The target was an alpha/beta hydrolase from Gammaproteobacteria, possibly a single domain of the protein.

Target sequence: MRSIRYLIVPGWHGSPDEHWQSHWQRTLPGSARVEQQDWLLPRREDWVAELQRSIAAHAEPVILVAHSLGCITVAHWAAQAPAQLLQRVRGALLVAPADVERSGCPEPLRNFAPIPRQPLPFASLLIGSDNDTAASAARAVEMGHAWGSETTILAGAGHINVASGHRRWEQGFASLYRLQSRIERQAQRRA

Starting minibinder, 63 residues: SLFDFDFDFIEDEELKEAFEDMHEHMQDEFKENGIDGDDEEKEKFMKNHPFGGFFLEFMKRHR

Structure prediction before any mutation:
């Protein structure tokens, strides 16, 4: 198998140094972070364009590691991306996707609505939380079903960020390991 | 040594199985790549493996 890249796809306000995405990025060789020009006033088309640019930058297959609004960005990208770039994505870990359609959604995030409901054309694992104020458990399950993601809802994990205590987050890293193992097994069956 | 590690302290069975599998995978990688030296050589190899760096930090924290 070709060397796998990892792309970190942060959400609104980015991911600070203590965030699990930042911890993982420092230990995953060949990893990079999708950089946005404006973390505070995100525009859907800009965020999708930067994700696409990051995927297109290298020919190697990639696993996406997304949080919150970053998950919604992945869904929007996948819904309109060129087939040859979709084929580079081998899978996605989608953590605490933000329900940008929820009542009381912050104004800067509303331009990411509606949430795409097409199945993702790559393997995915969705991890939600039953007390996430950004998305109810039912809404996380609904997004997982629409996208074709294997879905797990954690008890009491908040928004799965620094404030909820998710710094190194060993359980989440084990889920990334499981996702990659599933991808490798599927590649063997097709070969 | 650090690589003679016991995961029985982990209460979450899914997490424990994943880390045991990572540990076994890293041992297989050492064999396949001829890494049979001291802990320093193994640690250097792990830092360049996709899951090795994180796993190494985990083992050091729980030693």
């Amino acid at each position: 198998m070709r060397s796998i890249r990892y792309l970190i796809v942060p959400g609104w306000h980015g991911s600070p140094d203590e965030h699990w995405q930042s911890h993982w990025q420092r230990t995953l060789p060949g990893s990079a972070r999708v950089e946005q020009q404006d973390w505070l006033l995100p525009r859907r088309e800009d965020w999708v364009a930067e994700l696409q640019r990051s995927i297109a930058a290298h020919a190697e297959p990639v696993i996406l590691v997304a949080h919150s609004l970053g998950c919604i960005t992945v869904a929007h990208w996948a819904a309109q991306a060129p087939a040859q770039l979709l084929q580079r994505v081998r899978g996605a870990l989608l953590v605490a996707p933000a329900d940008v359609e929820r009542s009381g959604c912050p104004e800067p995030l509303r331009n990411f609505a509606p949430i795409p409901r097409q199945p993702l054309p790559f393997a995915s694992l969705l991890i939600g939380s039953d007390n996430d104020t950004a998305a109810s458990a039912a809404r996380a399950v609904e997004m997982g079903h629409a996208w074709g993601s294997e879905t797990t809802i954690l008890a009491g994990a908040g928004h799965i960020n620094v404030a909820s205590g998710h710094r190194r987050w060993e359980q989440g890293f084990a889920s990334l390991y499981r996702l990659q193992s599933r991808i490798e097994r599927q590649a063997q069956r097709r070969a | 040594s650090l690589f003679d590690f016991d995961f029985d302290f982990i209460e979450d069975e899914e997490l424990k199985e994943a880390f045991e599998d990572m540990h076994e995978h890293m041992q297989d990688e050492f064999k396949e790549n001829g890494i049979d030296g001291d802990d320093e050589e193994k640690e250097k190899f792990m830092k360049n493996h996709p899951f090795g760096g994180f796993f190494l930090e985990f083992m050091k924290r729980h030693r």

The site was mostly helical. Target residues Trp24, Phe173, Ala174, Leu176 and Tyr177 offered nonpolar surface, joined by Tyr6 from a strand and Leu28, Pro29 and Trp169 from loops. Polar and charged groups came from Thr27, Arg168, Glu170, Gln171, Gln180 and Glu184. The binder met them with its first and third helices and adjoining loops. All structures and binding effects were predicted by computer, and none was measured.

Below, every change is in the binder, whose positions run only to 63. Target residues with low numbers are labelled as the target's. The starting design served as the first baseline.

Step 1. Predicted binding after p.Arg61Glu was reduced. In helix 3, Arg61 had packed against Arg168 despite their like charges, and Glu61 formed a salt bridge there instead. The lost packing, or repulsion from nearby Glu170, may have outweighed that gain. The change was dropped.

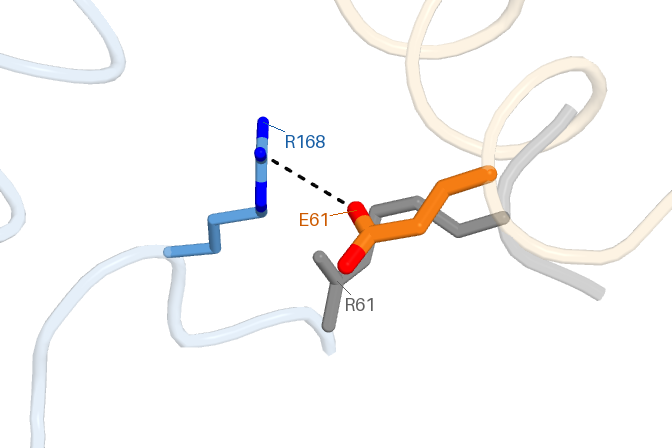
p.Arg61Glu beside target Arg168, with the old side chain gray, the new one orange and the target blue. These views use one predicted model apiece and draw its polar contacts as dashes; the text goes by what most predictions agree on, which may be fewer bonds.

Step 2. The computed verdict on p.His25Arg was improved binding. His25, in helix 1, had only grazed Tyr177. The longer arginine lay against that ring and reached Glu184 for a salt bridge, which plausibly more than repaid the loss of binder Phe19's contact with Ala174. This variant became the baseline.

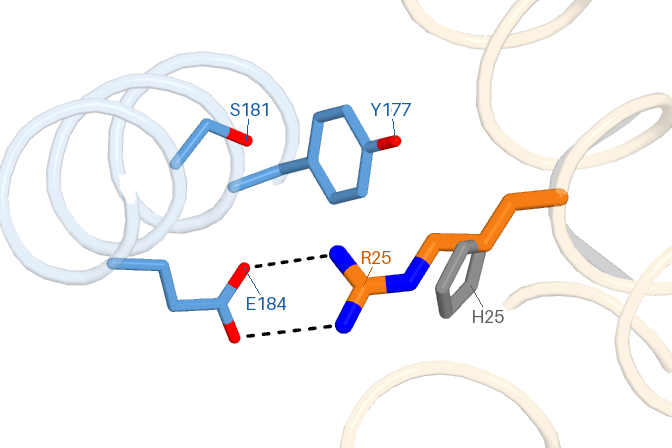
p.His25Arg with target Tyr177, Ser181 and Glu184.

Step 3. Introducing p.Phe51Leu + p.Phe58Trp was predicted to lower binding. Loop residue Phe51 had covered Phe173, Leu176, Tyr177 and Gln180. Leucine lost Leu176 and picked up target Tyr6, while Trp58 merely kept the existing contact with Glu170. A poorer fit at 51 was possible, but the two effects could not be separated. Neither change was kept.

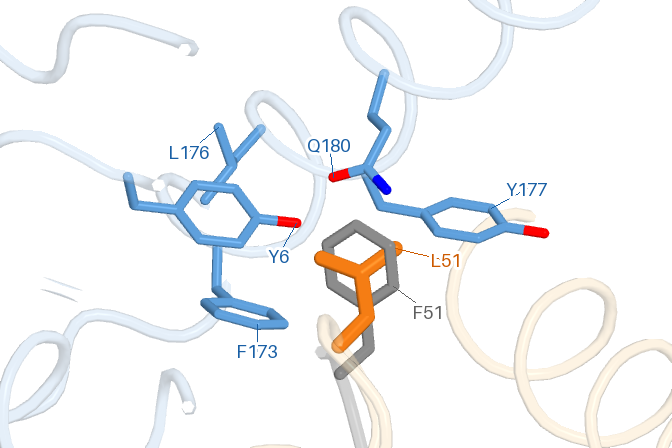
p.Phe51Leu with target Tyr6, Phe173, Leu176, Tyr177 and Gln180.

Step 4. Between the baseline and the p.Phe58Tyr variant, the better predicted binder was the baseline, which stayed. Either ring in helix 3 rested on Glu170, and the added hydroxyl found no hydrogen bond to the target. Binder Phe54 also lost contact with Arg168, a possible source of the cost.

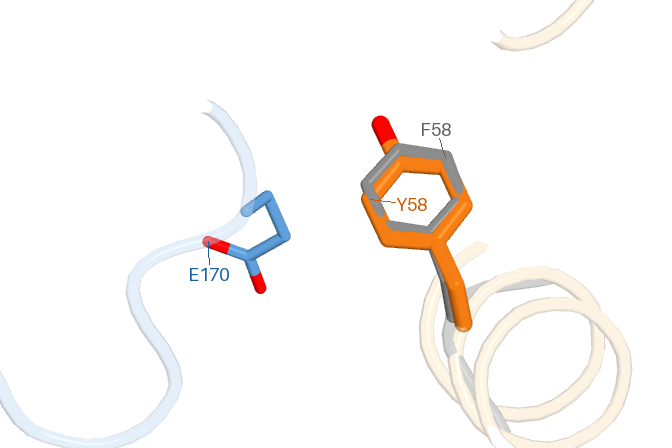
p.Phe58Tyr beside target Glu170.

Step 5. In the p.Asp12Gln + p.Phe54Val + p.Phe58Ala + p.Arg61Pro variant, the modelled hold on the target was far weaker. No reliable placement emerged, so new contacts could not be read. Helix 3 had given up Phe54's packing on target Trp24, Arg168, Glu170 and Phe173, along with the ring at 58 and the arginine that bridged to Glu170 in this baseline. Proline could also have disrupted the helix. The set was discarded with no single cause established.

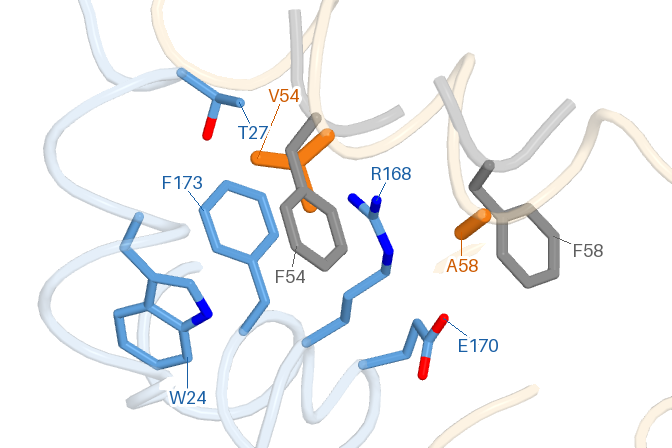
p.Phe54Val and p.Phe58Ala with target Trp24, Thr27, Arg168, Glu170 and Phe173.

Step 6. With p.Phe54Tyr + p.Phe55Leu, binding was predicted to improve. Tyr54 kept the ring contacts with target Trp24, Glu170 and Phe173, and replaced packing on Arg168 with a hydrogen bond to its backbone. Binder Met22 gained contact with Phe173. Position 55 had no steady target contact in either form, making tyrosine the likelier contributor, though it was not tested alone. Both changes entered the baseline.

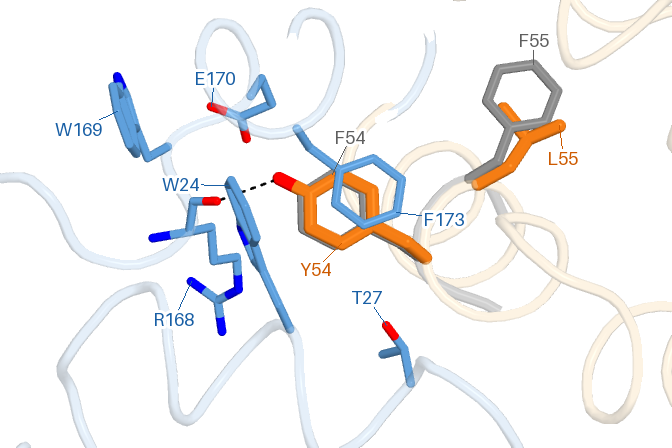
p.Phe54Tyr and p.Phe55Leu near target Trp24, Thr27, Arg168, Trp169, Glu170 and Phe173.

Step 7. Expected binding after p.Asp21Trp + p.Phe51Asn fell sharply. Trp21, in helix 1, still touched Tyr177 but lost aspartate's hydrogen bond to it. Asn51 hydrogen-bonded to Gln180 while abandoning Phe173 and Leu176. A small amide seemed a poor cover for that nonpolar patch, although either change could have done the damage. The baseline stood.

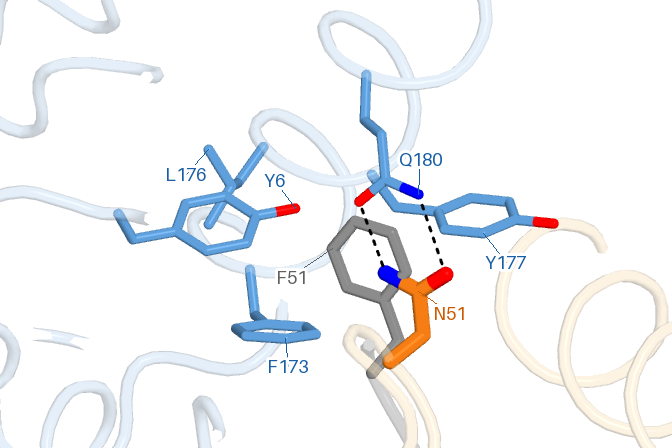
p.Phe51Asn with target Tyr6, Phe173, Leu176, Tyr177 and Gln180.

Step 8. For p.Phe19Met + p.Tyr54Phe, the computed verdict was worsened binding. Met19, in helix 1, lost the packing on Glu170. Phe54 lost both the Arg168 backbone bond and target Trp24. A new salt bridge from binder Glu14 to Arg178 did not rescue the pair, which was dropped. This was consistent with a useful hydroxyl at 54, without isolating it.

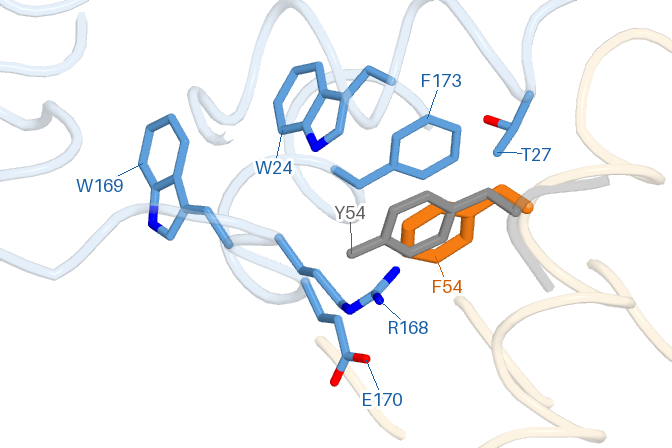
p.Tyr54Phe with target Trp24, Thr27, Arg168, Trp169, Glu170 and Phe173.

Step 9. Introducing p.Asp12Pro + p.Arg25Phe + p.Asn48Leu + p.Tyr54Arg lowered predicted binding greatly, and the model could not settle on a bound position. The changes removed the groups that had bonded to Gln171, Glu184 and the Arg168 backbone, and put a charge where a ring had met aromatic target residues. Asn48 had only brushed target Pro29. Blame could not be divided, and all were discarded.

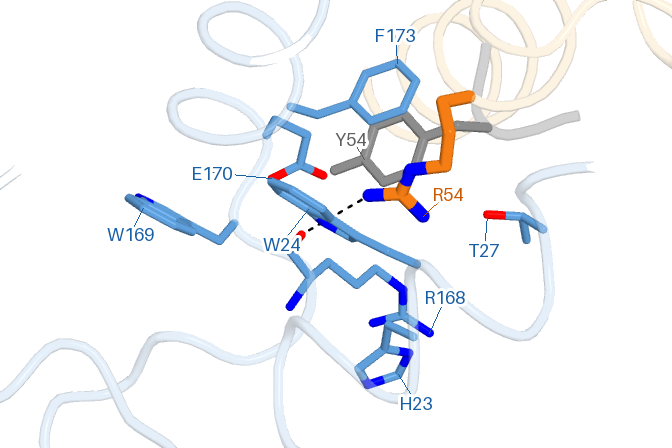
p.Tyr54Arg with target His23, Trp24, Thr27, Arg168, Trp169, Glu170 and Phe173.

Step 10. Of the baseline and the p.Ala18Gly + p.Phe19Trp + p.Phe51Tyr + p.Glu57Asp variant, the baseline was by far the better predicted binder and was retained. Trp19 hydrogen-bonded to Gln171, and Tyr51 to target Tyr6 and Gln180, though it left Leu176. Asp57 paired with Arg168 but sat near the like-charged Glu170, and glycine may have loosened helix 1. The binder shifted, losing the bonds from Asp21 to Tyr177 and from Arg25 to Glu184. The new polar contacts apparently could not replace the original seating.

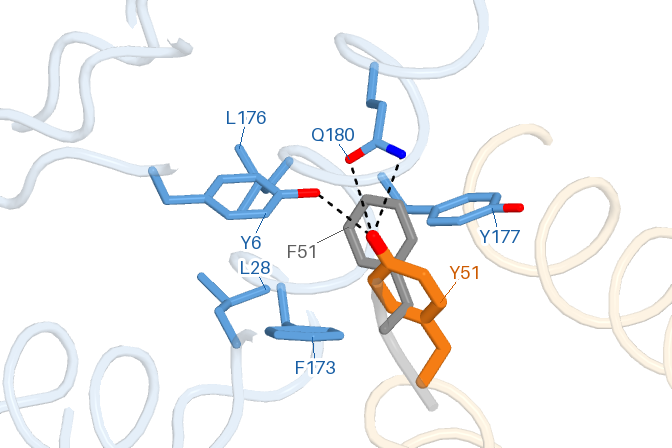
p.Phe51Tyr with target Tyr6, Leu28, Phe173, Leu176, Tyr177 and Gln180.

Step 11. In the p.Arg25Glu + p.Asn48Gln variant, the modelled hold was about unchanged. Glu25 gave up the Glu184 salt bridge and hydrogen-bonded to Tyr177, while binder Asp21 lost its own bond to that tyrosine. Gln48 stayed peripheral, and binder Ala18 gained packing on Ala174. The salt bridge therefore looked replaceable in this setting. The baseline was kept.

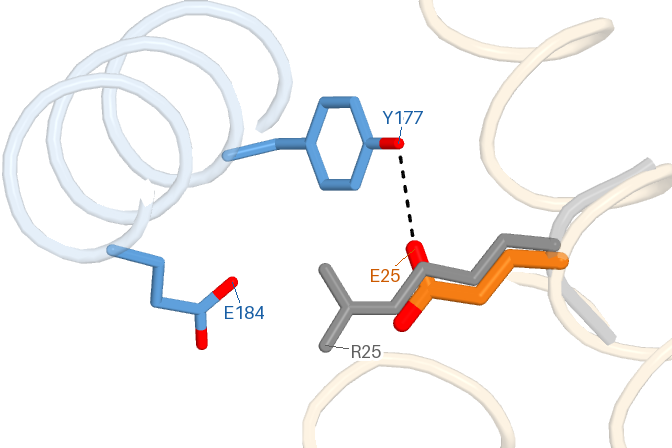
p.Arg25Glu with target Tyr177 and Glu184.

Step 12. With p.Phe51Asn + p.Gly53Ala, binding was predicted to be compromised. Ala53, in helix 3, added packing on target Thr27 and Pro29, but Asn51 retained only Tyr177. As in step 7, uncovering Phe173 and Leu176 was the likely cost. Neither change was carried forward.

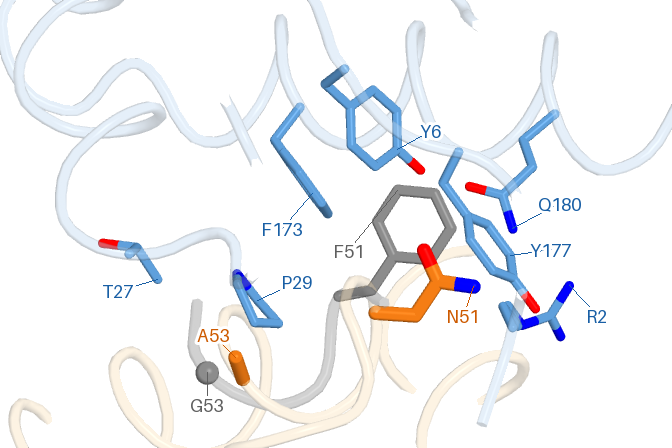
p.Phe51Asn and p.Gly53Ala with target Arg2, Tyr6, Thr27, Pro29, Phe173, Tyr177 and Gln180.

Step 13. Predicted binding after p.Leu15Val + p.Phe30Met + p.His49Gln + p.Phe58Tyr was improved. Val15 kept helix 1 against Glu170 and Gln171, Met30 made no steady target contact, Gln49 only skimmed target Pro29, and Tyr58 stayed on Glu170. Elsewhere, binder Ala18 settled onto Ala174, and Tyr54 traded Glu170 for target Thr27. These contacts did not clearly explain the gain. Tyr58 had been unfavorable alone in step 4, so it was either tolerated or helpful only in this new context. The whole set joined the baseline.

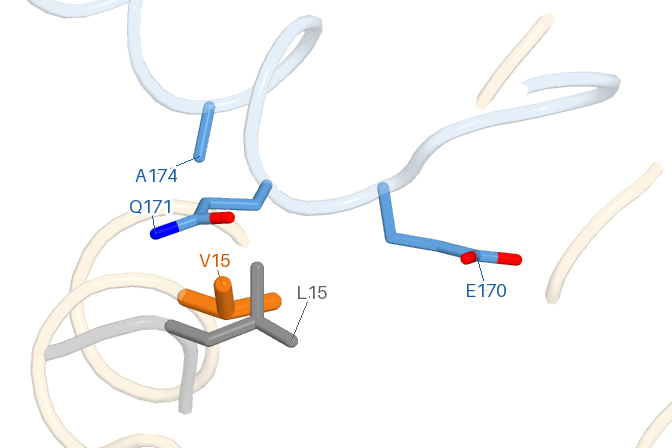
p.Leu15Val with target Glu170, Gln171 and Ala174.

Step 14. The computed verdict on p.Met22Val + p.Lys47Asn + p.Phe51His + p.Tyr54Glu was much worse binding. Val22 preserved packing on Phe173 and Tyr177, and Asn47 remained marginal. His51 kept the nonpolar contacts and hydrogen-bonded to Gln180. Glu54 bonded to target Thr27 but lost target Trp24 and the Arg168 backbone, and binder Asp21 lost its bond to Tyr177. Making both aromatic positions more polar probably hurt, and the set was dropped.

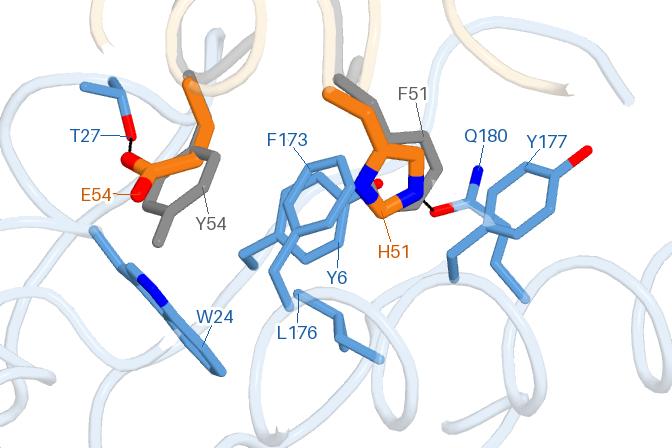
p.Phe51His and p.Tyr54Glu with target Tyr6, Trp24, Thr27, Phe173, Leu176, Tyr177 and Gln180.

Step 15. Introducing p.Asp21Leu + p.Arg25Met + p.Gln49Trp + p.Arg61Trp was predicted to lower binding steeply. Leu21 and Met25 packed on Tyr177, but the hydrogen bond to it and the Glu184 salt bridge were gone. Trp49 hardly reached target Pro29, and Trp61 kept neither the Arg168 packing nor the Glu170 salt bridge. Nonpolar bulk seemed a poor substitute for these polar contacts taken together. The baseline stood.

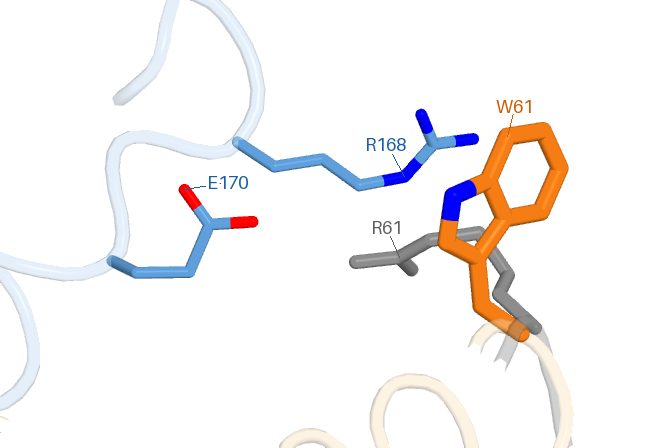
p.Arg61Trp with target Arg168 and Glu170.

The best design was the one from step 13, carrying p.Leu15Val + p.His25Arg + p.Phe30Met + p.His49Gln + p.Phe54Tyr + p.Phe55Leu + p.Phe58Tyr. It was predicted to bind far better than the start, with a confidently modelled interface.

Final sequence: SLFDFDFDFIEDEEVKEAFEDMHERMQDEMKENGIDGDDEEKEKFMKNQPFGGYLLEYMKRHR

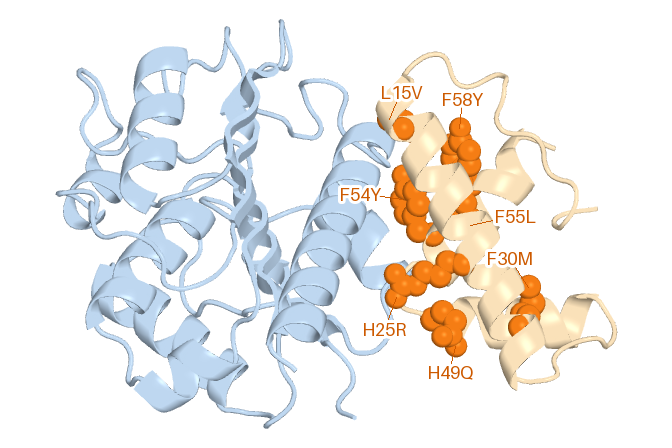
The final complex, with the target pale blue, the binder pale orange and side chains that differ from the start as orange spheres.

Overall, the predictions favored two aromatic anchors in the binder: phenylalanine at 51, covering Phe173, Leu176, Tyr177 and Gln180, and tyrosine at 54, packing on target Trp24, Thr27 and Phe173 while bonding to the Arg168 backbone. Every variant replacing Phe51 or Tyr54 fared worse, although each carried other changes too. Nonpolar side chains at 15, 18, 19 and 22 and a ring at 58 completed the packing from Glu170 to Tyr177.

Around that core, the predictions favored Asp21 bonding to Tyr177, Arg61 beside Arg168 and Glu170, and arginine over histidine at 25, where glutamate was also tolerated in one pairing. They disfavored small or charged replacements for the anchors, wholesale nonpolar replacement of the polar edge, and new hydrogen bonds or salt bridges gained at the expense of established packing.